Side-chain swaps in a minibinder against a DUF3168 protein

The target was a DUF3168 domain-containing protein from Eggerthellaceae.

Target sequence: MDARELRRLLLETGMEVHYGHFTGDHPMPYLTYREVGTRDMSADNRALVRTRRWDIDLYTRGKQPEASAKVEALLDAHGIRFSATEYEAADGAFLQTVYEVRLMA

Starting binder sequence: SDEEARRIVRRFLRRLYRRLQRRSGREAEAIARRLVLHVLHGPGRLPDEVAEAARAAGIDPERLYRLLREHPEEAFAFLRAVARARRRQ

Co-folded model of the target and the binder:
């Protein structure tokens, strides 16, 4: 799965989707996605398997379980494993939920 | 000038990056992500951890915040560096 395919997938949530980071005035919730690295690994002493690590960032004003649920349901429906971490600012007024995913190169 | 402003921010962020290398990658990323949230959406000040580092470096935290608001790409580059380092481990 490449960046174009990932963007198309995330657009199914009905949210705006931007590559990298978005600096303009923007209604929340919105999504950004960005590759953060490539990890090579060997399995069973075979050739290296290359994966690309992506961060999918969900920005919300406050806690929005419906927005999180849309992203998670979409990832689950496509068999994409993820871990999720919330980061907050302004005593929870702004949240960034980061979905770390690994996709085959 | 824009170039001078970016140079000040980059020098500080390199110092912060080195300081954060003594912490777990998870802690370093949390600080970087909070910085990005403050720069993008608010509140209108640095996170406490970053403000303390700015004071230790002799930089007015309010000035540094304004410079980061003017050059948010520097905060994004800092987050990328921190996140890449954590993912490699």
């Amino acid at each position: 799965m490449d960046a174009r395919e990932l963007r198309r997938l995330l657009l199914e949530t009905g949210m705006e989707v931007h590559y990298g980071h978005f600096t303009g005035d923007h209604p929340m919730p919105y999504l950004t996605y960005r590759e953060v690295g490539t990890r090579d690994m060997s399995a069973d002493n075979r050739a290296l398997v290359r994966t690309r690590r992506w961060d999918i960032d969900l920005y919300t004003r406050g806690k929005q379980p419906e927005a999180s649920a849309k992203v998670e349901a979409l990832l689950d429906a496509h068999g994409i494993r993820f871990s999720a971490t919330e980061y907050e600012a302004a005593d929870g007024a702004f949240l960034q939920t980061v979905y770390e995913v690994r996709l085959m190169a | 000038s824009d170039e001078e402003a970016r140079r000040i921010v980059r020098r500080f962020l390199r110092r912060l990056y080195r300081r954060l290398q003594r912490r777990s990658g998870r802690e370093a990323e949390a600080i970087a992500r909070r910085l990005v949230l403050h720069v993008l959406h608010g509140p209108g000040r640095l996170p406490d951890e970053v403000a303390e580092a700015a004071r230790a470096a002799g930089i007015d935290p309010e000035r540094l915040y304004r410079l980061l608001r003017e050059h948010p790409e520097e905060a994004f580059a800092f987050l990328r560096a921190v996140a890449r380092a954590r993912r490699r481990q």

All structures came from modelling, and all effects on binding were predicted from them rather than measured.

1. The first design combined R33→W, L40→F and R84→K in the starting binder, and computed binding went down sharply. Binder R33, on helix 2, had formed salt bridges with target D55 and D57 and a hydrogen bond with target Q96. Tryptophan cannot pair with those acids as arginine does, a plausible cause, but the variant could not be placed reliably and no swap was isolated.

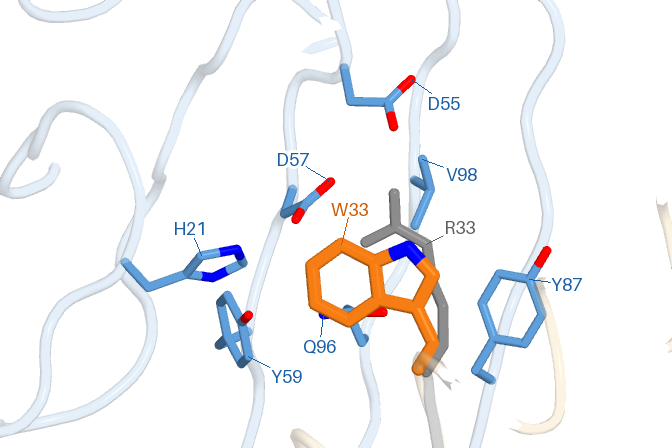
R33→W laid onto the earlier pose near target D55, D57 and Q96, with the old side chain gray, the new one orange and target residues blue. Here and below, any dashes link polar atoms that lie close in one sampled model; the description keeps to bonds found in a majority of the models.

2. With S24→G and L37→F, the modelled interface deteriorated severely. Binder L37, on helix 2, had nestled among target Y59, Y87, E88, A89 and Q96, whereas the binder's loop residue S24 had no lasting contact. The new binding mode was uncertain; phenylalanine may have been too bulky, or glycine may have loosened the loop.

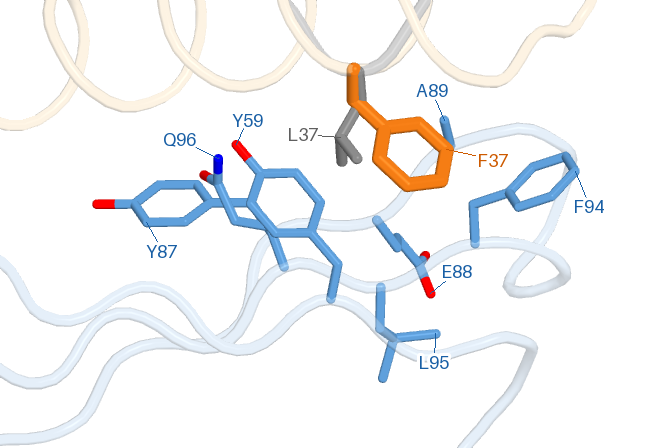
L37→F superimposed on the earlier pose among target Y59, Y87, A89 and Q96.

3. The helix 5 swaps P72→I, F76→H and R80→E were together computed to be unfavorable. Binder E80 replaced a like-charge encounter with target R34 by a salt bridge, and I72 still touched target T23. However, binder H76 kept only target H21, binder L40 also lost T23, and binder L37 lost target Y87. The reduced packing may have outweighed the better charge match.

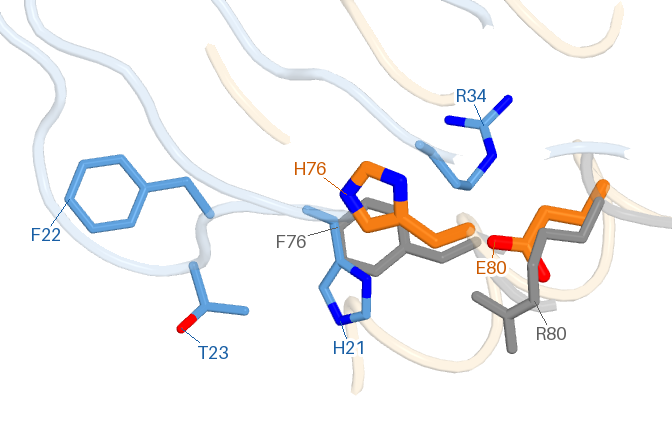
F76→H and R80→E beside target H21, T23 and R34.

4. A design carrying R33→I, L40→I and F76→M was far inferior by the score. Binder L40 and F76 had both rested against target T23, while R33 had engaged target D55 and D57. No dependable arrangement emerged, but isoleucine would offer those acids no countercharge.

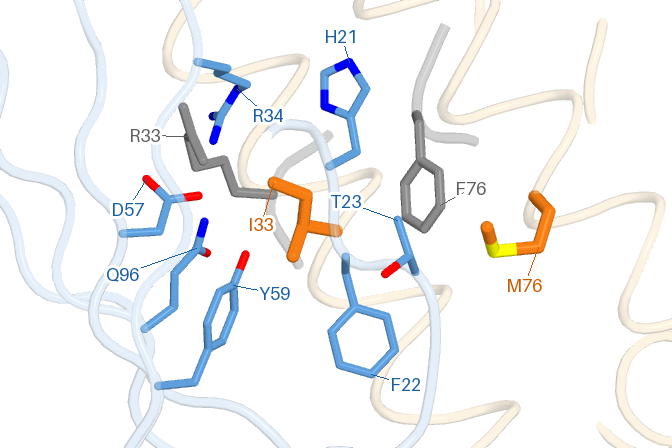
R33→I and F76→M with target H21, T23, D57 and Q96.

5. Swapping R33→T, R80→Y and R86→K was expected to hurt badly, and left the binder's placement unresolved. Lysine retained the charge with which binder R86 had paired with target E100, and tyrosine removed a positive charge near target R34. Suspicion therefore fell mainly on threonine, short and neutral where R33 had reached the target's aspartates.

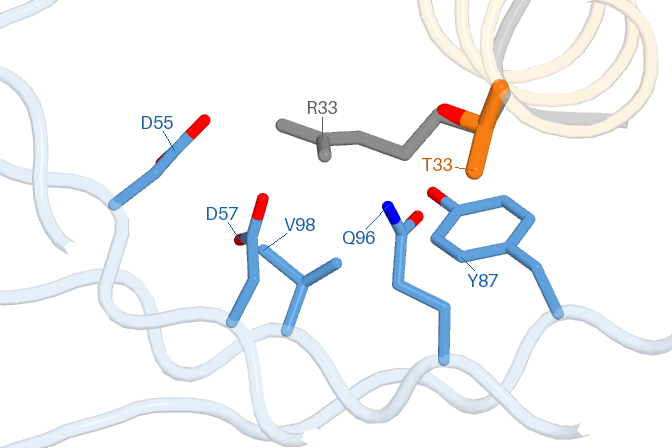
R33→T overlaid on the earlier pose near target D55, D57 and V98.

6. Computed binding fell steeply with R33→S and P43→K. Besides its salt bridges, binder R33 had laid its long side chain against target Y87 and V98, which serine could hardly reproduce. The binder's loop also gave up a rigid proline beside target A90. Without a trustworthy complex, the effects could not be separated.

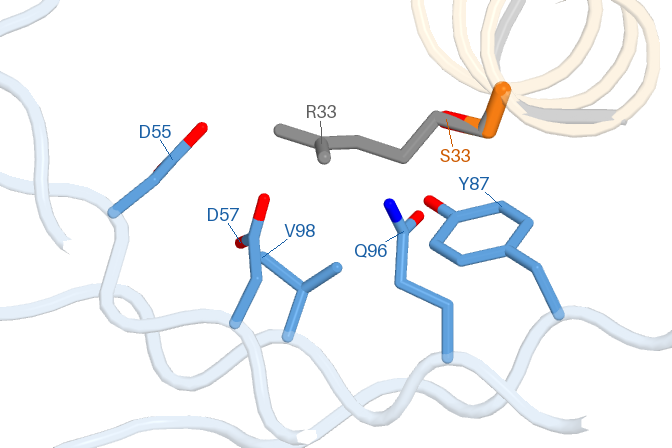
R33→S laid onto the earlier pose beside target D55, D57, Y87 and V98.

7. The pair E29→D and L37→T was computed to be strongly unfavorable. Binder E29 had sat near target D55 and E100, and aspartate preserved that mismatched charge. Threonine, smaller and more polar than leucine, probably filled the site between target Y59 and Y87 poorly, although the new contacts remained uncertain.

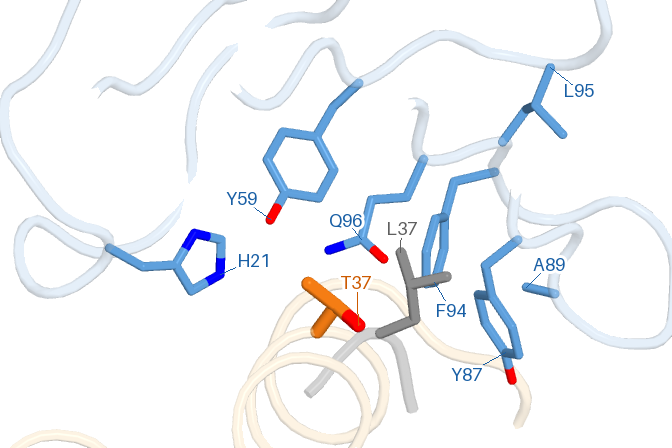
L37→T with target Y59, Y87, A89 and F94.

8. After L40→Y, H41→M and R87→L, the modelled interface deteriorated greatly and had no well-defined geometry. Binder H41 had fitted among target M28, Y30, Y59 and F94, hydrogen-bonding to Y30. Binder R87, on helix 5, had formed salt bridges with target D55 and E100. Methionine and leucine lack the corresponding polar groups, so either loss could have mattered, as could the added bulk at position 40.

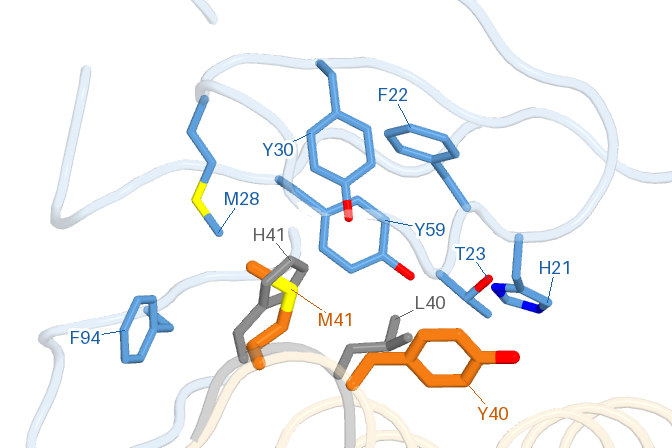
H41→M and L40→Y superimposed on the earlier pose near target T23, Y30, Y59 and F94.

9. The binder swaps R34→F and L37→M gave a far inferior design by the score. Binder R34 had only grazed target E88, whereas L37 had been well surrounded. Flexible methionine may have matched that site less well than branched leucine, but no reliable structure was available to show it.

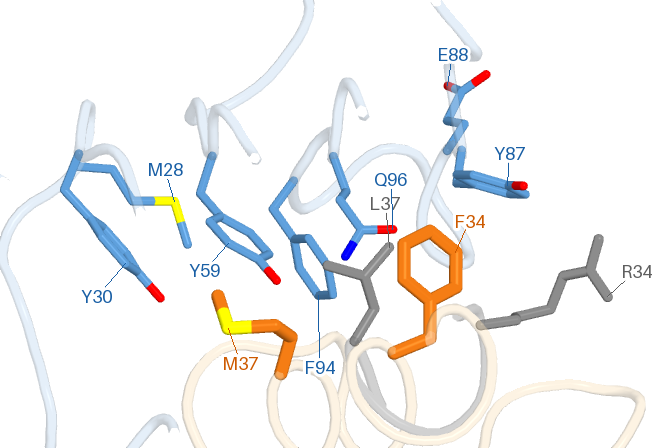
Binder L37→M and R34→F near target Y59, Y87, E88 and Q96.

10. Together, L16→F, Y17→A and H41→F were expected to hurt severely. The first two positions, on binder helix 1, had no persistent target contact and may instead have supported the fold. Phenylalanine could not make the hydrogen bond from binder H41 to target Y30. With the binding mode undetermined, both explanations stayed open.

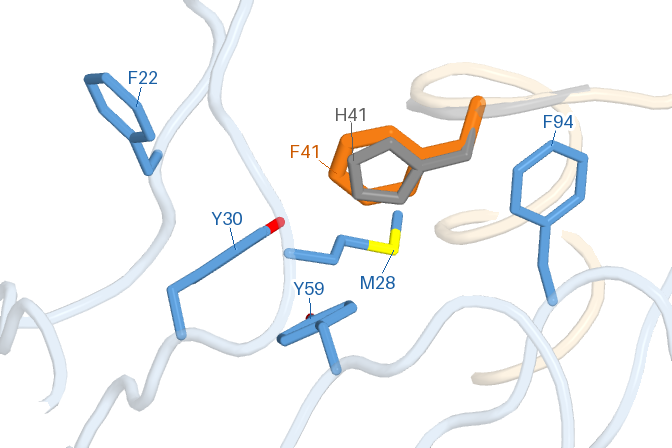
H41→F overlaid on the earlier pose among target M28, Y30, Y59 and F94.

11. With A56→R and F76→Y, computed binding went up. Binder position 56, on helix 3, had no stable target contact before or after. Binder Y76 kept target H21 but lost T23, as did binder L40 and P72, and binder R87 lost a backbone hydrogen bond to target R39. The contacts did not explain the gain. This variant replaced the starting binder as the working design.

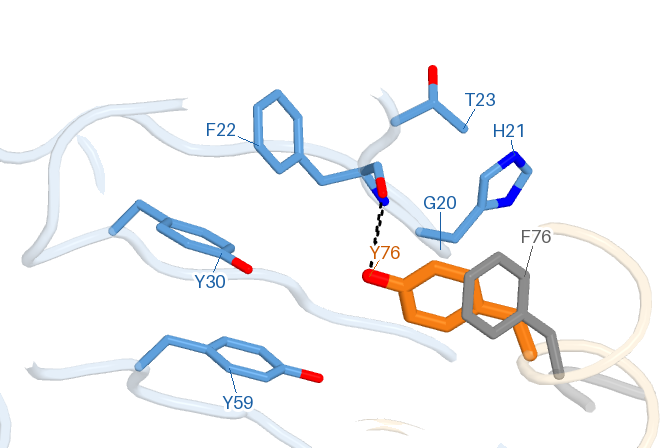
F76→Y beside target H21, F22 and T23.

12. Adding A5→S, Y76→H and R80→E improved the modelled interface, and all three were carried into the working design. Binder S5 made no regular target contact, and H76 stayed against target H21. Binder E80 touched target R34 without a salt bridge, but removal of the like-charge repulsion plausibly helped. Binder L37 exchanged target Y87 for F94 and L95, and binder H38 reached target A89. Design 3 had also contained H76 and E80, so its opposite outcome may have reflected P72→I or the absence of R56 and S5.

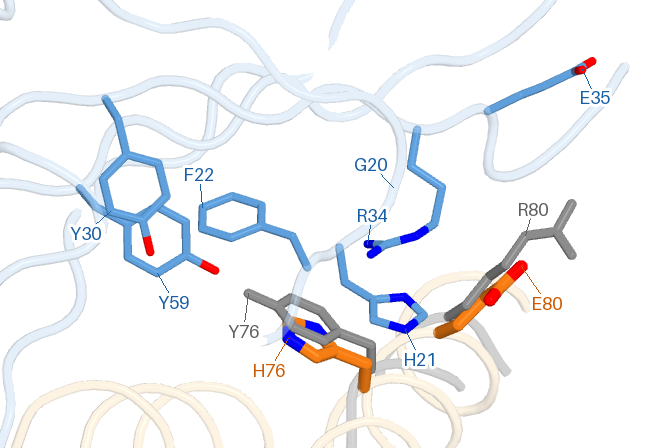
Y76→H and R80→E with target H21, R34 and E35.

13. Against this working design, L37→Y, H76→Y and R87→I were computed to be highly unfavorable, and gave no credible placement. Y76 had been acceptable in design 11, which pointed toward the other swaps. Tyrosine at binder position 37 may have crowded target Y59, F94 and Q96, while isoleucine could not keep the salt bridges to target D55 and E100.

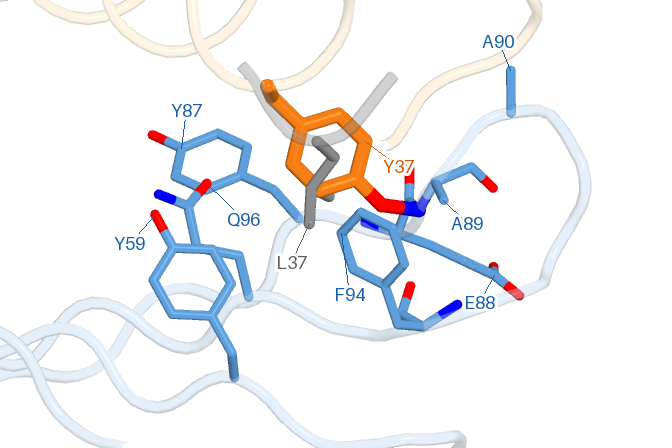
L37→Y laid onto the earlier pose among target Y59, A89, F94 and Q96.

14. The swaps H76→E and E80→D sent computed binding far down. Binder E76 gained a hydrogen bond to the backbone of target F22, and D80 formed a salt bridge with target R34. Elsewhere, binder H38 lost its hold on target A89 and A90, and binder R33 came close to the like-charged target R34. The local gains seemed to come at the expense of helix 2.

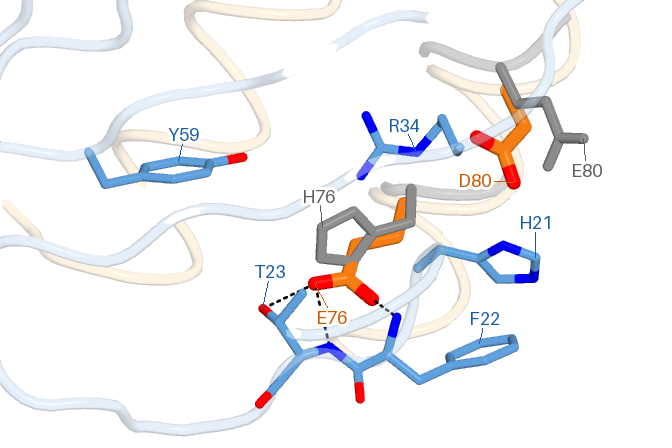
H76→E and E80→D near target H21, F22 and R34.

15. A design with R33→Q and E80→R was far inferior by the score. Glutamine can hydrogen-bond but has no charge to offer target D55 and D57, and arginine restored the positive charge that had faced target R34. Either could have contributed; the complex was too uncertain to tell.

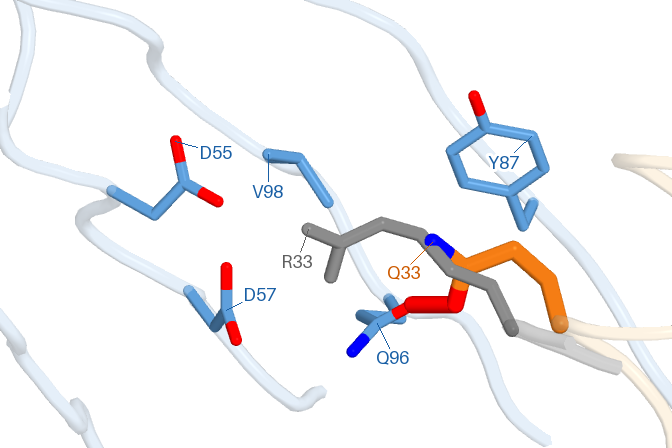
R33→Q superimposed on the earlier pose near target D55, D57 and Q96.

16. On swapping V36→I and E80→P, the modelled interface deteriorated sharply. Binder I36, like valine, only brushed target Y59 and Q96, and P80 still touched target R34. Binder R86 regained its salt bridge with target E100, but binder H38 again lost target A89 and A90. Proline, lacking a backbone NH, may have distorted helix 5 and shifted the interface.

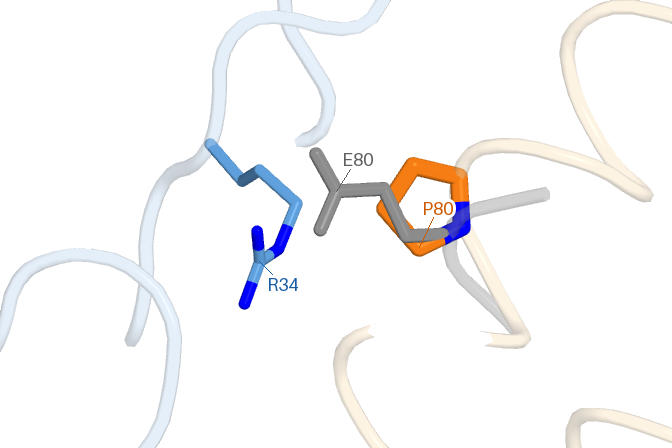
E80→P beside target R34.

The best overall was design 12, far superior to the start by the score and with a confidently predicted interface. Its net changes were A5→S, A56→R, F76→H and R80→E.

Final binder sequence: SDEESRRIVRRFLRRLYRRLQRRSGREAEAIARRLVLHVLHGPGRLPDEVAEAARRAGIDPERLYRLLREHPEEAHAFLEAVARARRRQ

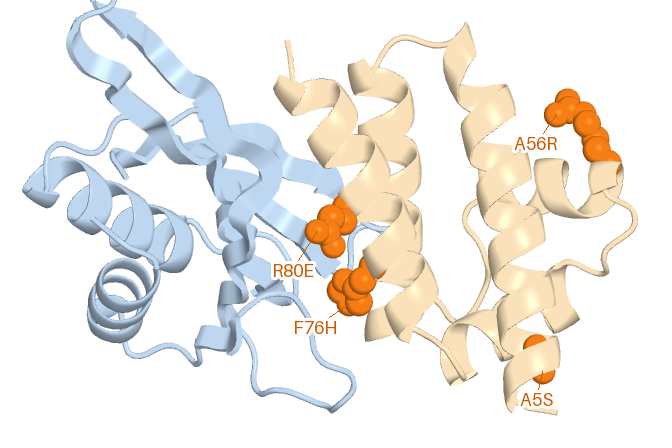
The final complex, with the target pale blue, the binder pale orange and side chains that differ from the start as orange spheres.

For this target, the predictions favored a binder anchored by helix 2. Arginine at position 33 paired with target D55 and D57, leucine at 37 fitted among target Y59, A89, F94 and Q96, and histidine at 41 combined ring packing with a hydrogen bond to target Y30. Binder H38 added a hydrogen bond to the backbone of target A90. On helix 5, the favored set was arginine at 87 for target D55 and E100, histidine at 76 against target H21, glutamate at 80 beside target R34, and the retained proline at 72 by target T23.

Every design that replaced binder R33, L37, H41 or R87 was predicted to bind far worse, although swaps always came in combination and individual roles remained inferences. The predictions argued against neutral residues at 33 and 87, a change of size or shape at 37, nonpolar residues at 41, and proline at 80. They also favored preserving the fit of helix 2 over gaining a salt bridge to target R34.